Client: The target is a barstar (barnase inhibitor) domain-containing protein from Fibrobacter.

Target sequence: MMKEELFNLIKKHQYNISIYTEDIFERRCQEEIIRSDEDKSSFVYIEFDFESINATLGNESNSQQFWNIFMETLSQNKRGSDILGFLEHESGIGLLLLDSKLNGWNRLVGRFIRTASKHDFEIMKLVLDKIVKPIVYPACIQDIQAQEVAKQAQ

Starting minibinder sequence: QLTAAELEKLIEELVRQFLRILIEMEEIMENRKDGDNEKLLELLEEAQQLKREFREIDEELEELEQ

A model of the two together, with the target as the first chain:
């Protein structure tokens, strides 16, 4: 039961973090897809699946440390545009980086790794590299369309 | 006939499916082999159809709120 443990960590350390309910987060995702299409803006969407991350971490101590570092990183100088919410059935945490592309995710990864280094928690890089996959919208669709056009021109 | 609340829940489901498909497409792109193009195009068409559907429902909701 990861949700209750996550709220206990936030409360214990008094992190300044808000996590939207599943319904509200999904509404924000809908709004951002529509906004992106209308304004030609870009966003990054990331899922942090509890089961996958906990399995990679292997034990409760590592899981608590991962989520402490996660919350510490996001609570420091957090941009007002970054949005956290629960995924379906509270299976994980979703993150929206508004008005961002892949370089915005890469900067955030750098902050996670720097915070992890302060805590001697090197497994952070493994999770971020192998388990977490950013989606850059609309580039994720546009890149596929461009590759298919290029192939047909060959 | 679906109520506004029922339409909102339907949109939530369609948006969730859309995002899931984008994730699947990205995984295919990272592990891409020559045989994957047909699956990728099918997923792209499905994603675009889901987006059309939730946009149509959103427009219906706006009309109901008038």
């Amino acid at each position: 039961m990861m949700k209750e443990e996550l709220f206990n960590l936030i409360k214990k350390h008094q992190y300044n973090i808000s996590i939207y309910t599943e319904d509200i987060f999904e509404r924000r995702c809908q709004e951002e897809i529509i906004r992106s299409d209308e304004d030609k803006s870009s966003f990054v969407y990331i899922e942090f699946d509890f089961e996958s991350i906990n399995a990679t971490l292997g034990n409760e101590s590592n899981s608590q440390q991962f989520w402490n570092i996660f919350m510490e990183t996001l609570s420091q100088n957090k941009r007002g545009s970054d949005i956290l919410g629960f995924l379906e059935h509270e299976s994980g945490i979703g993150l929206l980086l508004l008005d961002s592309k892949l370089n915005g995710w890469n900067r955030l990864v750098g902050r996670f790794i720097r915070t992890a280094s302060k805590h001697d928690f090197e497994i952070m890089k493994l999770v971020l590299d192998k388990i977490v996959k950013p989606i850059v919208y609309p580039a994720c669709i546009q890149d596929i369309q461009a590759q298919e056009v290029a192939k047909q021109a060959q | 006939q679906l109520t506004a609340a029922e339409l909102e829940k339907l949109i939530e489901e369609l948006v969730r499916q859309f995002l899931r498909i984008l994730i699947e497409m990205e995984e295919i792109m990272e592990n891409r082999k020559d045989g994957d193009n047909e699956k990728l195009l099918e997923l792209l068409e499905e994603a675009q159809q889901l987006k059309r559907e939730f946009r149509e429902i959103d427009e219906e909701l706006e009309e109901l709120e008038q």

Consultant: The structures and binding effects we discuss are all predicted by computation, not measured in a laboratory.

Client: The first variant is Arg55Tyr, in the binder's second helix. What happens without the arginine's salt bridges to target Asp37 and Glu38?

Consultant: The mutation is predicted to be neutral. Tyr55 hydrogen-bonds to target Asp37 and rests against Ile34, which may make up for the lost bridges. Only improvements are carried forward, so the starting design remains the parent sequence.

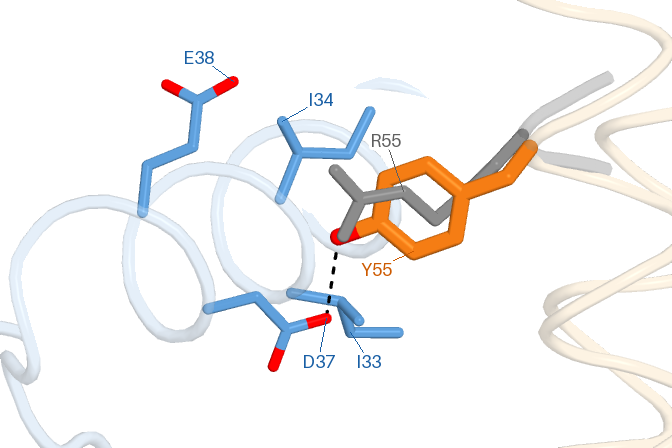
Arg55Tyr, with the old side chain in gray, the new one in orange, and target Ile33, Ile34, Asp37 and Glu38 in blue. Each close-up shows one of several predicted models, with close polar atoms joined by dashes; only those that persist from model to model count as bonds in the text.

Client: What about Glu26Val, in the first helix? This binder glutamate lies against target Ile135.

Consultant: A neutral effect is predicted. Valine meets the same isoleucine, so the contact probably depends on side-chain carbons and has little need of the charge.

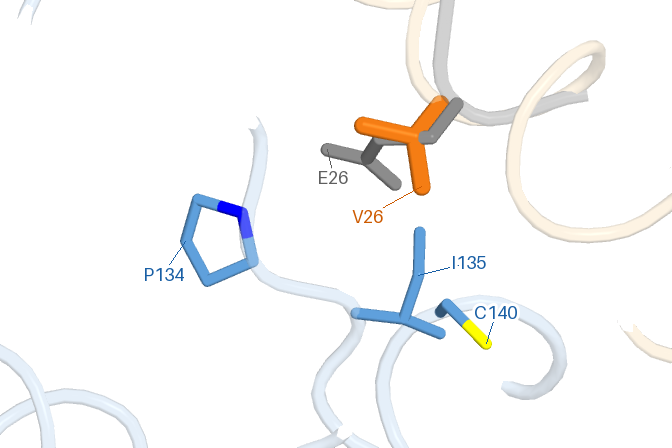
Glu26Val beside target Pro134, Ile135 and Cys140.

Client: Leu22Ile/Arg55Leu changes both helices. Binder Leu22 sits among target Ile135, Tyr137, Cys140 and Ile141, while Arg55 pairs with target Asp37 and Glu38.

Consultant: Together they are predicted to be strongly deleterious, and no reliable bound arrangement emerges. Isoleucine branches near the backbone and may fit the hydrophobic patch poorly, while leucine at 55 cannot hydrogen-bond to the acids. Either or both could be responsible.

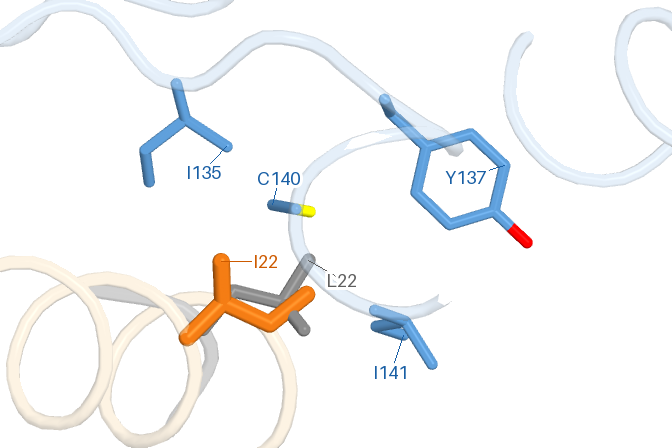
Leu22Ile among target Ile135, Tyr137, Cys140 and Ile141.

Client: And Ile11Thr/Leu22Lys? That changes the same leucine, along with a first-helix isoleucine that touches target Gln30.

Consultant: This pair is also predicted to be highly deleterious, leaving the binder's placement uncertain. Burying a charged lysine in a hydrophobic patch is a plausible cause, though its effect cannot be separated from the threonine's.

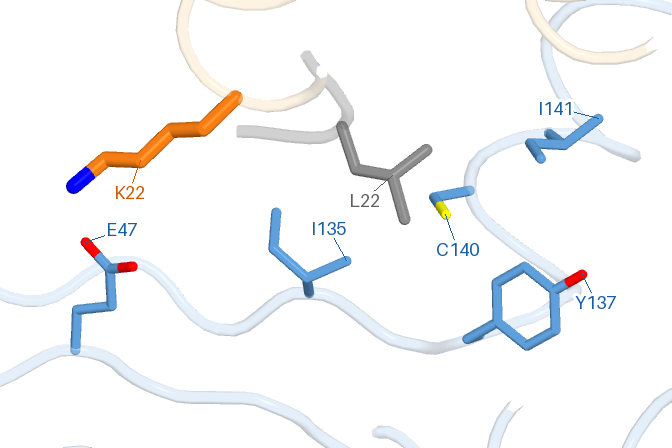
Leu22Lys, with the variant overlaid on the parent's pose, near target Glu47, Ile135, Tyr137, Cys140 and Ile141.

Client: Lys51Met replaces a second-helix lysine that forms a salt bridge with target Asp37 and a hydrogen bond with Tyr137. How does it fare?

Consultant: The predicted effect is severely deleterious, with no dependable model of the complex. Methionine has a similar reach but no charged amine, which suggests that the lysine's polar tip is what matters.

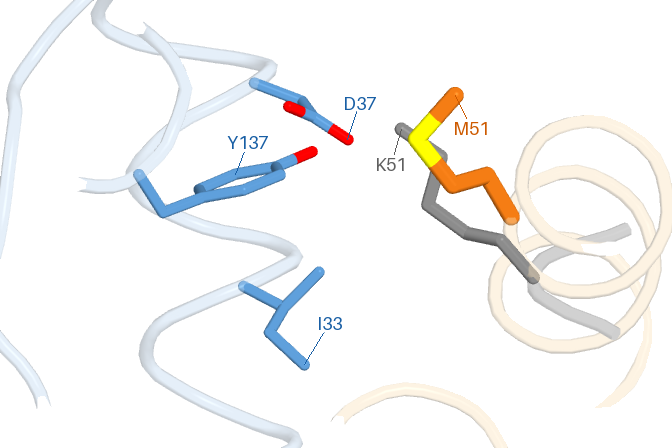
Lys51Met near target Ile33, Asp37 and Tyr137.

Client: Met25Ala shortens a first-helix side chain that leans on target Ile144.

Consultant: That is predicted to be neutral. Alanine only grazes Ile144, but binder Met29 and Leu40 also cover that residue, perhaps making Met25 dispensable.

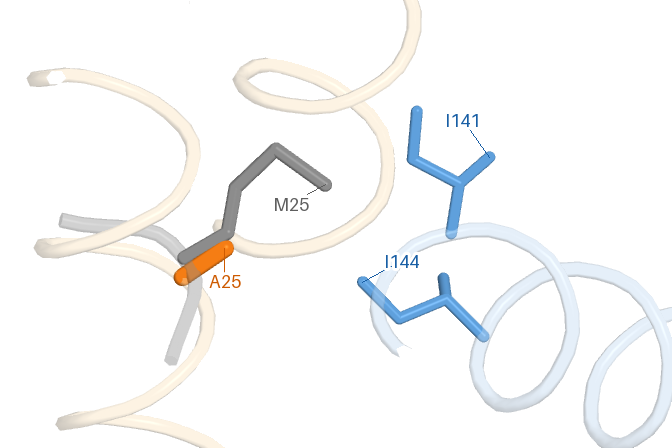
Met25Ala beside target Ile141 and Ile144.

Client: Back at the arginine that bridges to target Asp37 and Glu38, what does Arg55Ala do?

Consultant: It is predicted to be strongly deleterious, and the binder cannot be placed with confidence. Since tyrosine is tolerated here, the position seems to need a large side chain that can bond to Asp37, with or without a positive charge.

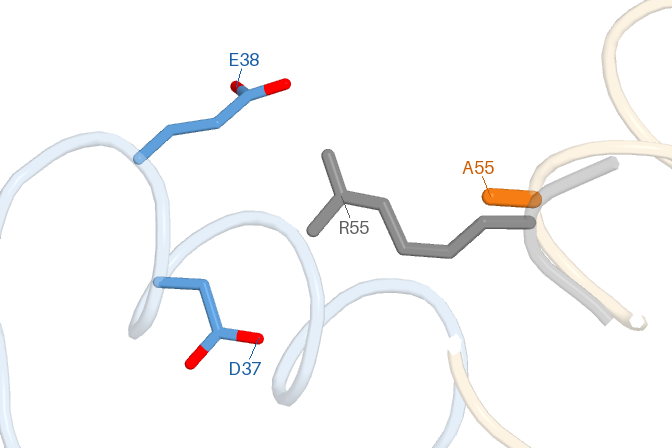
Arg55Ala opposite target Asp37 and Glu38.

Client: Glu30Gln alters a first-helix glutamate that lies along target Lys133 and forms a salt bridge with it.

Consultant: The prediction is neutral. The glutamine hardly reaches Lys133, so that bridge appears to contribute little. Elsewhere, binder Arg20 switches its salt bridge from target Glu47 to Glu88.

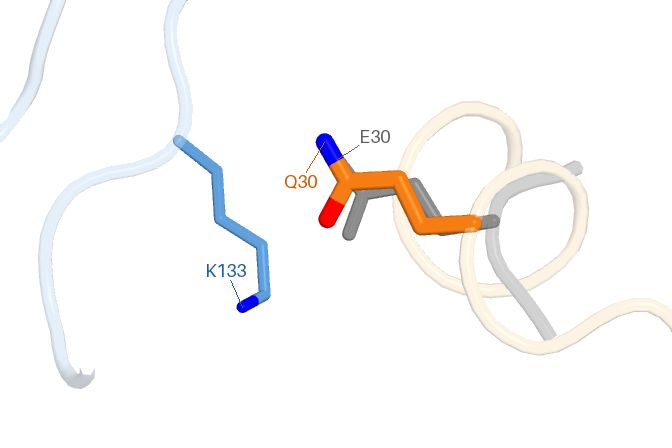
Glu30Gln next to target Lys133.

Client: How about Met29Glu? The methionine, late in the first helix, contacts target Ile144.

Consultant: This one is predicted to be markedly deleterious. Glutamate gains a hydrogen bond to target Gln147 but gives up Ile144, and binder Arg20 loses its bridge to target Glu47. The new polar contact is probably poor compensation for hydrophobic packing.

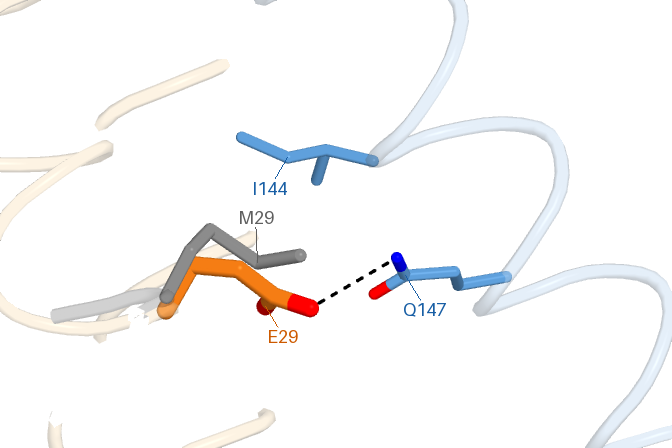
Met29Glu with target Ile144 and Gln147.

Client: Ile23Val trims a first-helix residue that rests on target Glu47 and Ile135.

Consultant: The trim is predicted to be neutral. Valine just brushes target Tyr45, Glu47 and Ile135, binder Leu22 loses touch with target Tyr137, and binder Arg20 again moves to target Glu88. Somewhat looser packing seems acceptable here.

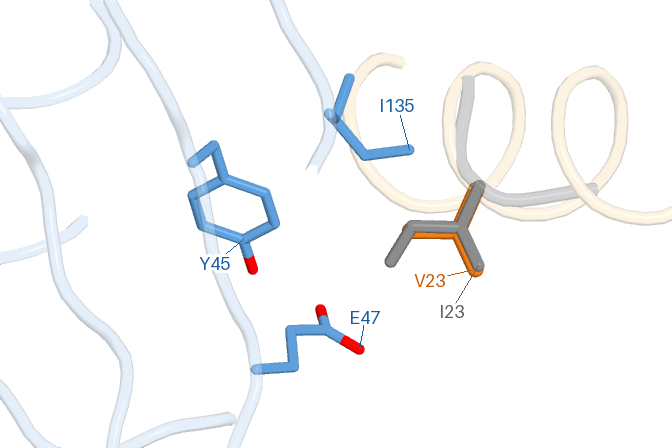
Ile23Val near target Tyr45, Glu47 and Ile135.

Client: What of Glu12Lys? This first-helix glutamate touches target Asp23 and sits near the negative charges of both Asp23 and target Glu26.

Consultant: It is predicted to be beneficial, and the variant becomes the parent sequence. Lys12 settles against target Glu26, while binder Arg20 gains a bridge to target Glu88 and binder Lys51 packs against target Asp37. Lys12 forms no salt bridge itself, so the likely gain is replacing repulsion with a charge that suits the acidic surroundings.

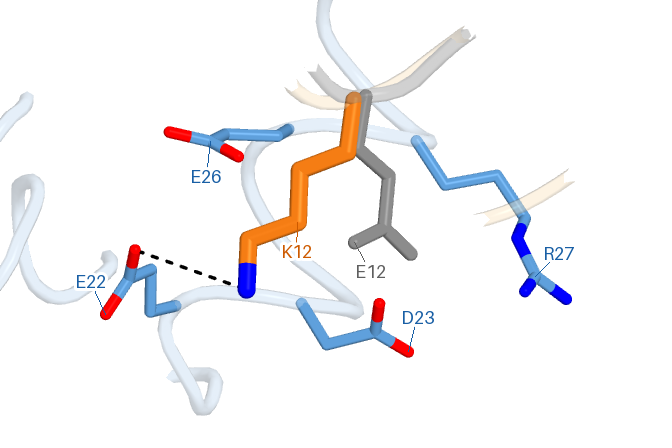
Glu12Lys facing target Glu22, Asp23, Glu26 and Arg27.

Client: Lys12Arg/Arg32His changes that lysine on target Glu26, plus a binder loop arginine that hydrogen-bonds to target Gln147.

Consultant: The combination is predicted to be beneficial, so both mutations enter the parent sequence. Arg12 spans target Asp23 and Glu26, while His32 has no persistent contact with the target. Arginine's broad tip may cover the acidic patch better, and removing Arg32 may ease the repulsion from target Lys151 suggested by the starting model. Neither mutation can take the credit alone.

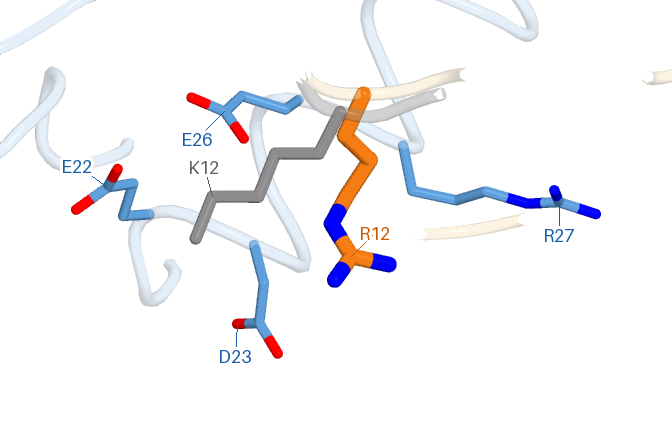
Lys12Arg facing target Glu22, Asp23, Glu26 and Arg27.

Client: Next is Arg16Asp/Leu41Ile. In the first helix, Arg16 forms salt bridges with target Glu22, Glu26 and Glu88; in the second, Leu41 touches target Glu148.

Consultant: A large deleterious effect is predicted. Asp16 loses those bridges and puts a negative charge near target Glu26 and Glu88, and a new bridge from binder Arg12 to target Asp23 does not compensate. Ile41 keeps the Glu148 contact, so the charge reversal is the likelier cause, although it is not tested alone.

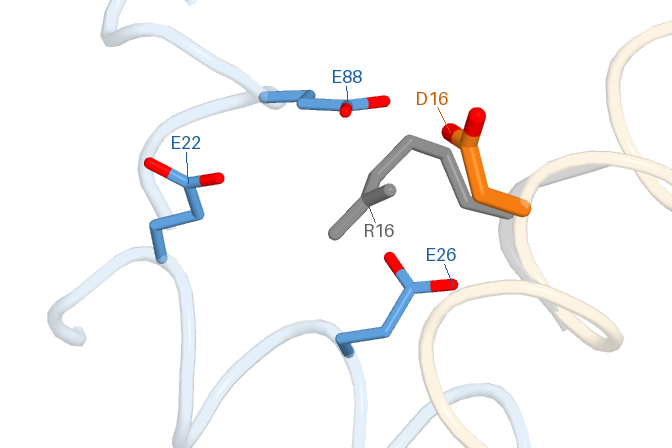
Arg16Asp among target Glu22, Glu26 and Glu88.

Client: Met29Ile returns to the methionine on target Ile144. What is expected?

Consultant: This substitution is predicted to be neutral. Isoleucine preserves the contact with Ile144. Set beside the glutamate result, that suggests hydrophobic character matters more here than exact shape.

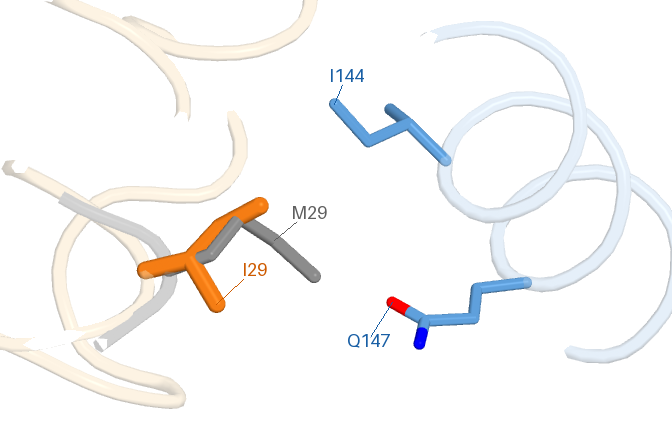
Met29Ile with target Ile144 and Gln147.

Client: And Ile23Leu, where the isoleucine meets target Glu47 and Ile135?

Consultant: Neutral is again the prediction. Leucine keeps both contacts and adds target Tyr45, with no clear gain. As with valine, the site appears to accept aliphatic side chains of different shapes.

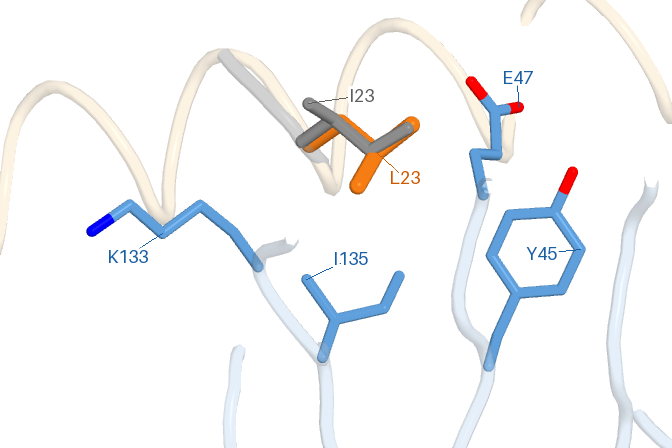
Ile23Leu near target Tyr45, Glu47, Lys133 and Ile135.

Client: Ile11Asn puts a polar residue where isoleucine lies against target Gln30.

Consultant: It is predicted to be neutral. Asparagine makes only glancing contact with Gln30, and binder Asp58 loses its hydrogen bond to the same residue. These contacts are probably of minor importance.

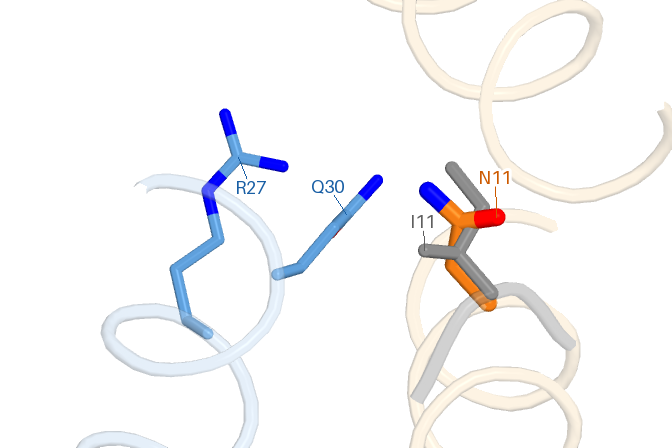
Ile11Asn beside target Arg27 and Gln30.

Client: What does Leu41Arg do, given that the leucine touches target Glu148?

Consultant: The change is predicted to be neutral, so the parent sequence stays. Arg41 scarcely meets Glu148 and forms no salt bridge, while binder Arg16 loses its bridge to target Glu22. Simply placing an opposite charge nearby does not seem to be enough.

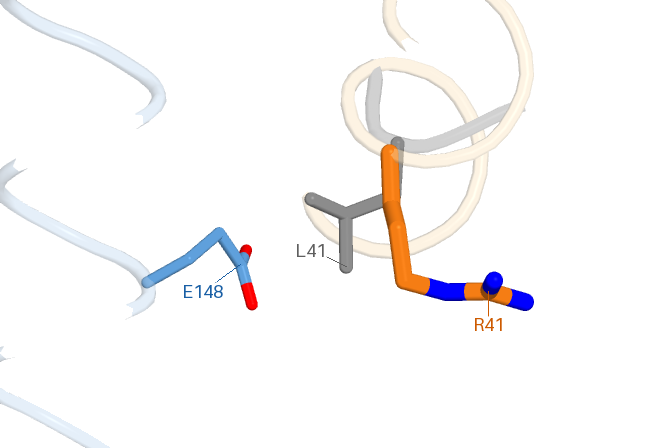
Leu41Arg next to target Glu148.

Client: Which design comes out best overall?

Consultant: It is the starting design with Glu12Arg/Arg32His. Together these mutations are predicted to be strongly beneficial, and the interface is modelled with confidence.

Final sequence: QLTAAELEKLIRELVRQFLRILIEMEEIMENHKDGDNEKLLELLEEAQQLKREFREIDEELEELEQ

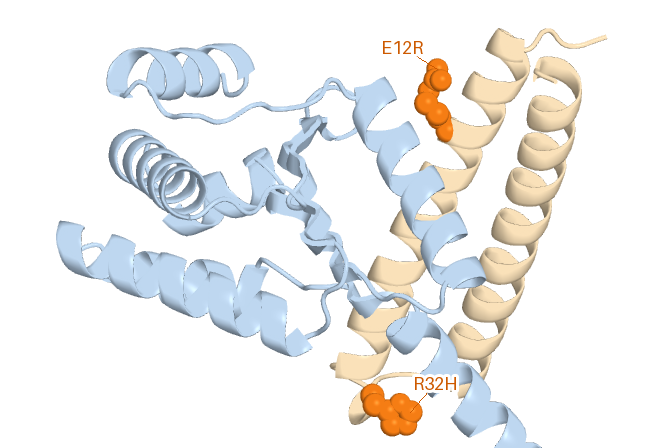
The final complex, with the target in pale blue, the binder in pale orange, and the side chains changed by Glu12Arg/Arg32His as orange spheres.

Client: So what does this target want from a binder?

Consultant: The predictions favor a hydrophobic center flanked by side chains that complement the target's acids. In the center, binder Phe18, Leu19, Leu22, Met29, Leu40 and Leu44 cover a surface that includes target Ile33, Tyr45, Ile135, Tyr137, Ile141 and Ile144. Methionine or isoleucine suits position 29. Leucine is the safest choice at 22, although its replacements appear only in pairs of mutations, and the case for the other central residues rests on modelled contacts alone.

On one flank, the predictions favor positive residues at binder positions 12 and 16, facing target Glu22, Asp23, Glu26 and Glu88. On the other, around target Asp37, they favor lysine at binder position 51 and a large hydrogen-bond donor, arginine or tyrosine, at 55. Binder positions 11, 23, 25, 26, 30 and 41 each tolerate the single mutations tried, without clear gain. The changes to avoid are negative charge at 12, 16 or 29, a charge buried at 22, and side chains at 51 or 55 that cannot make a polar contact with target Asp37.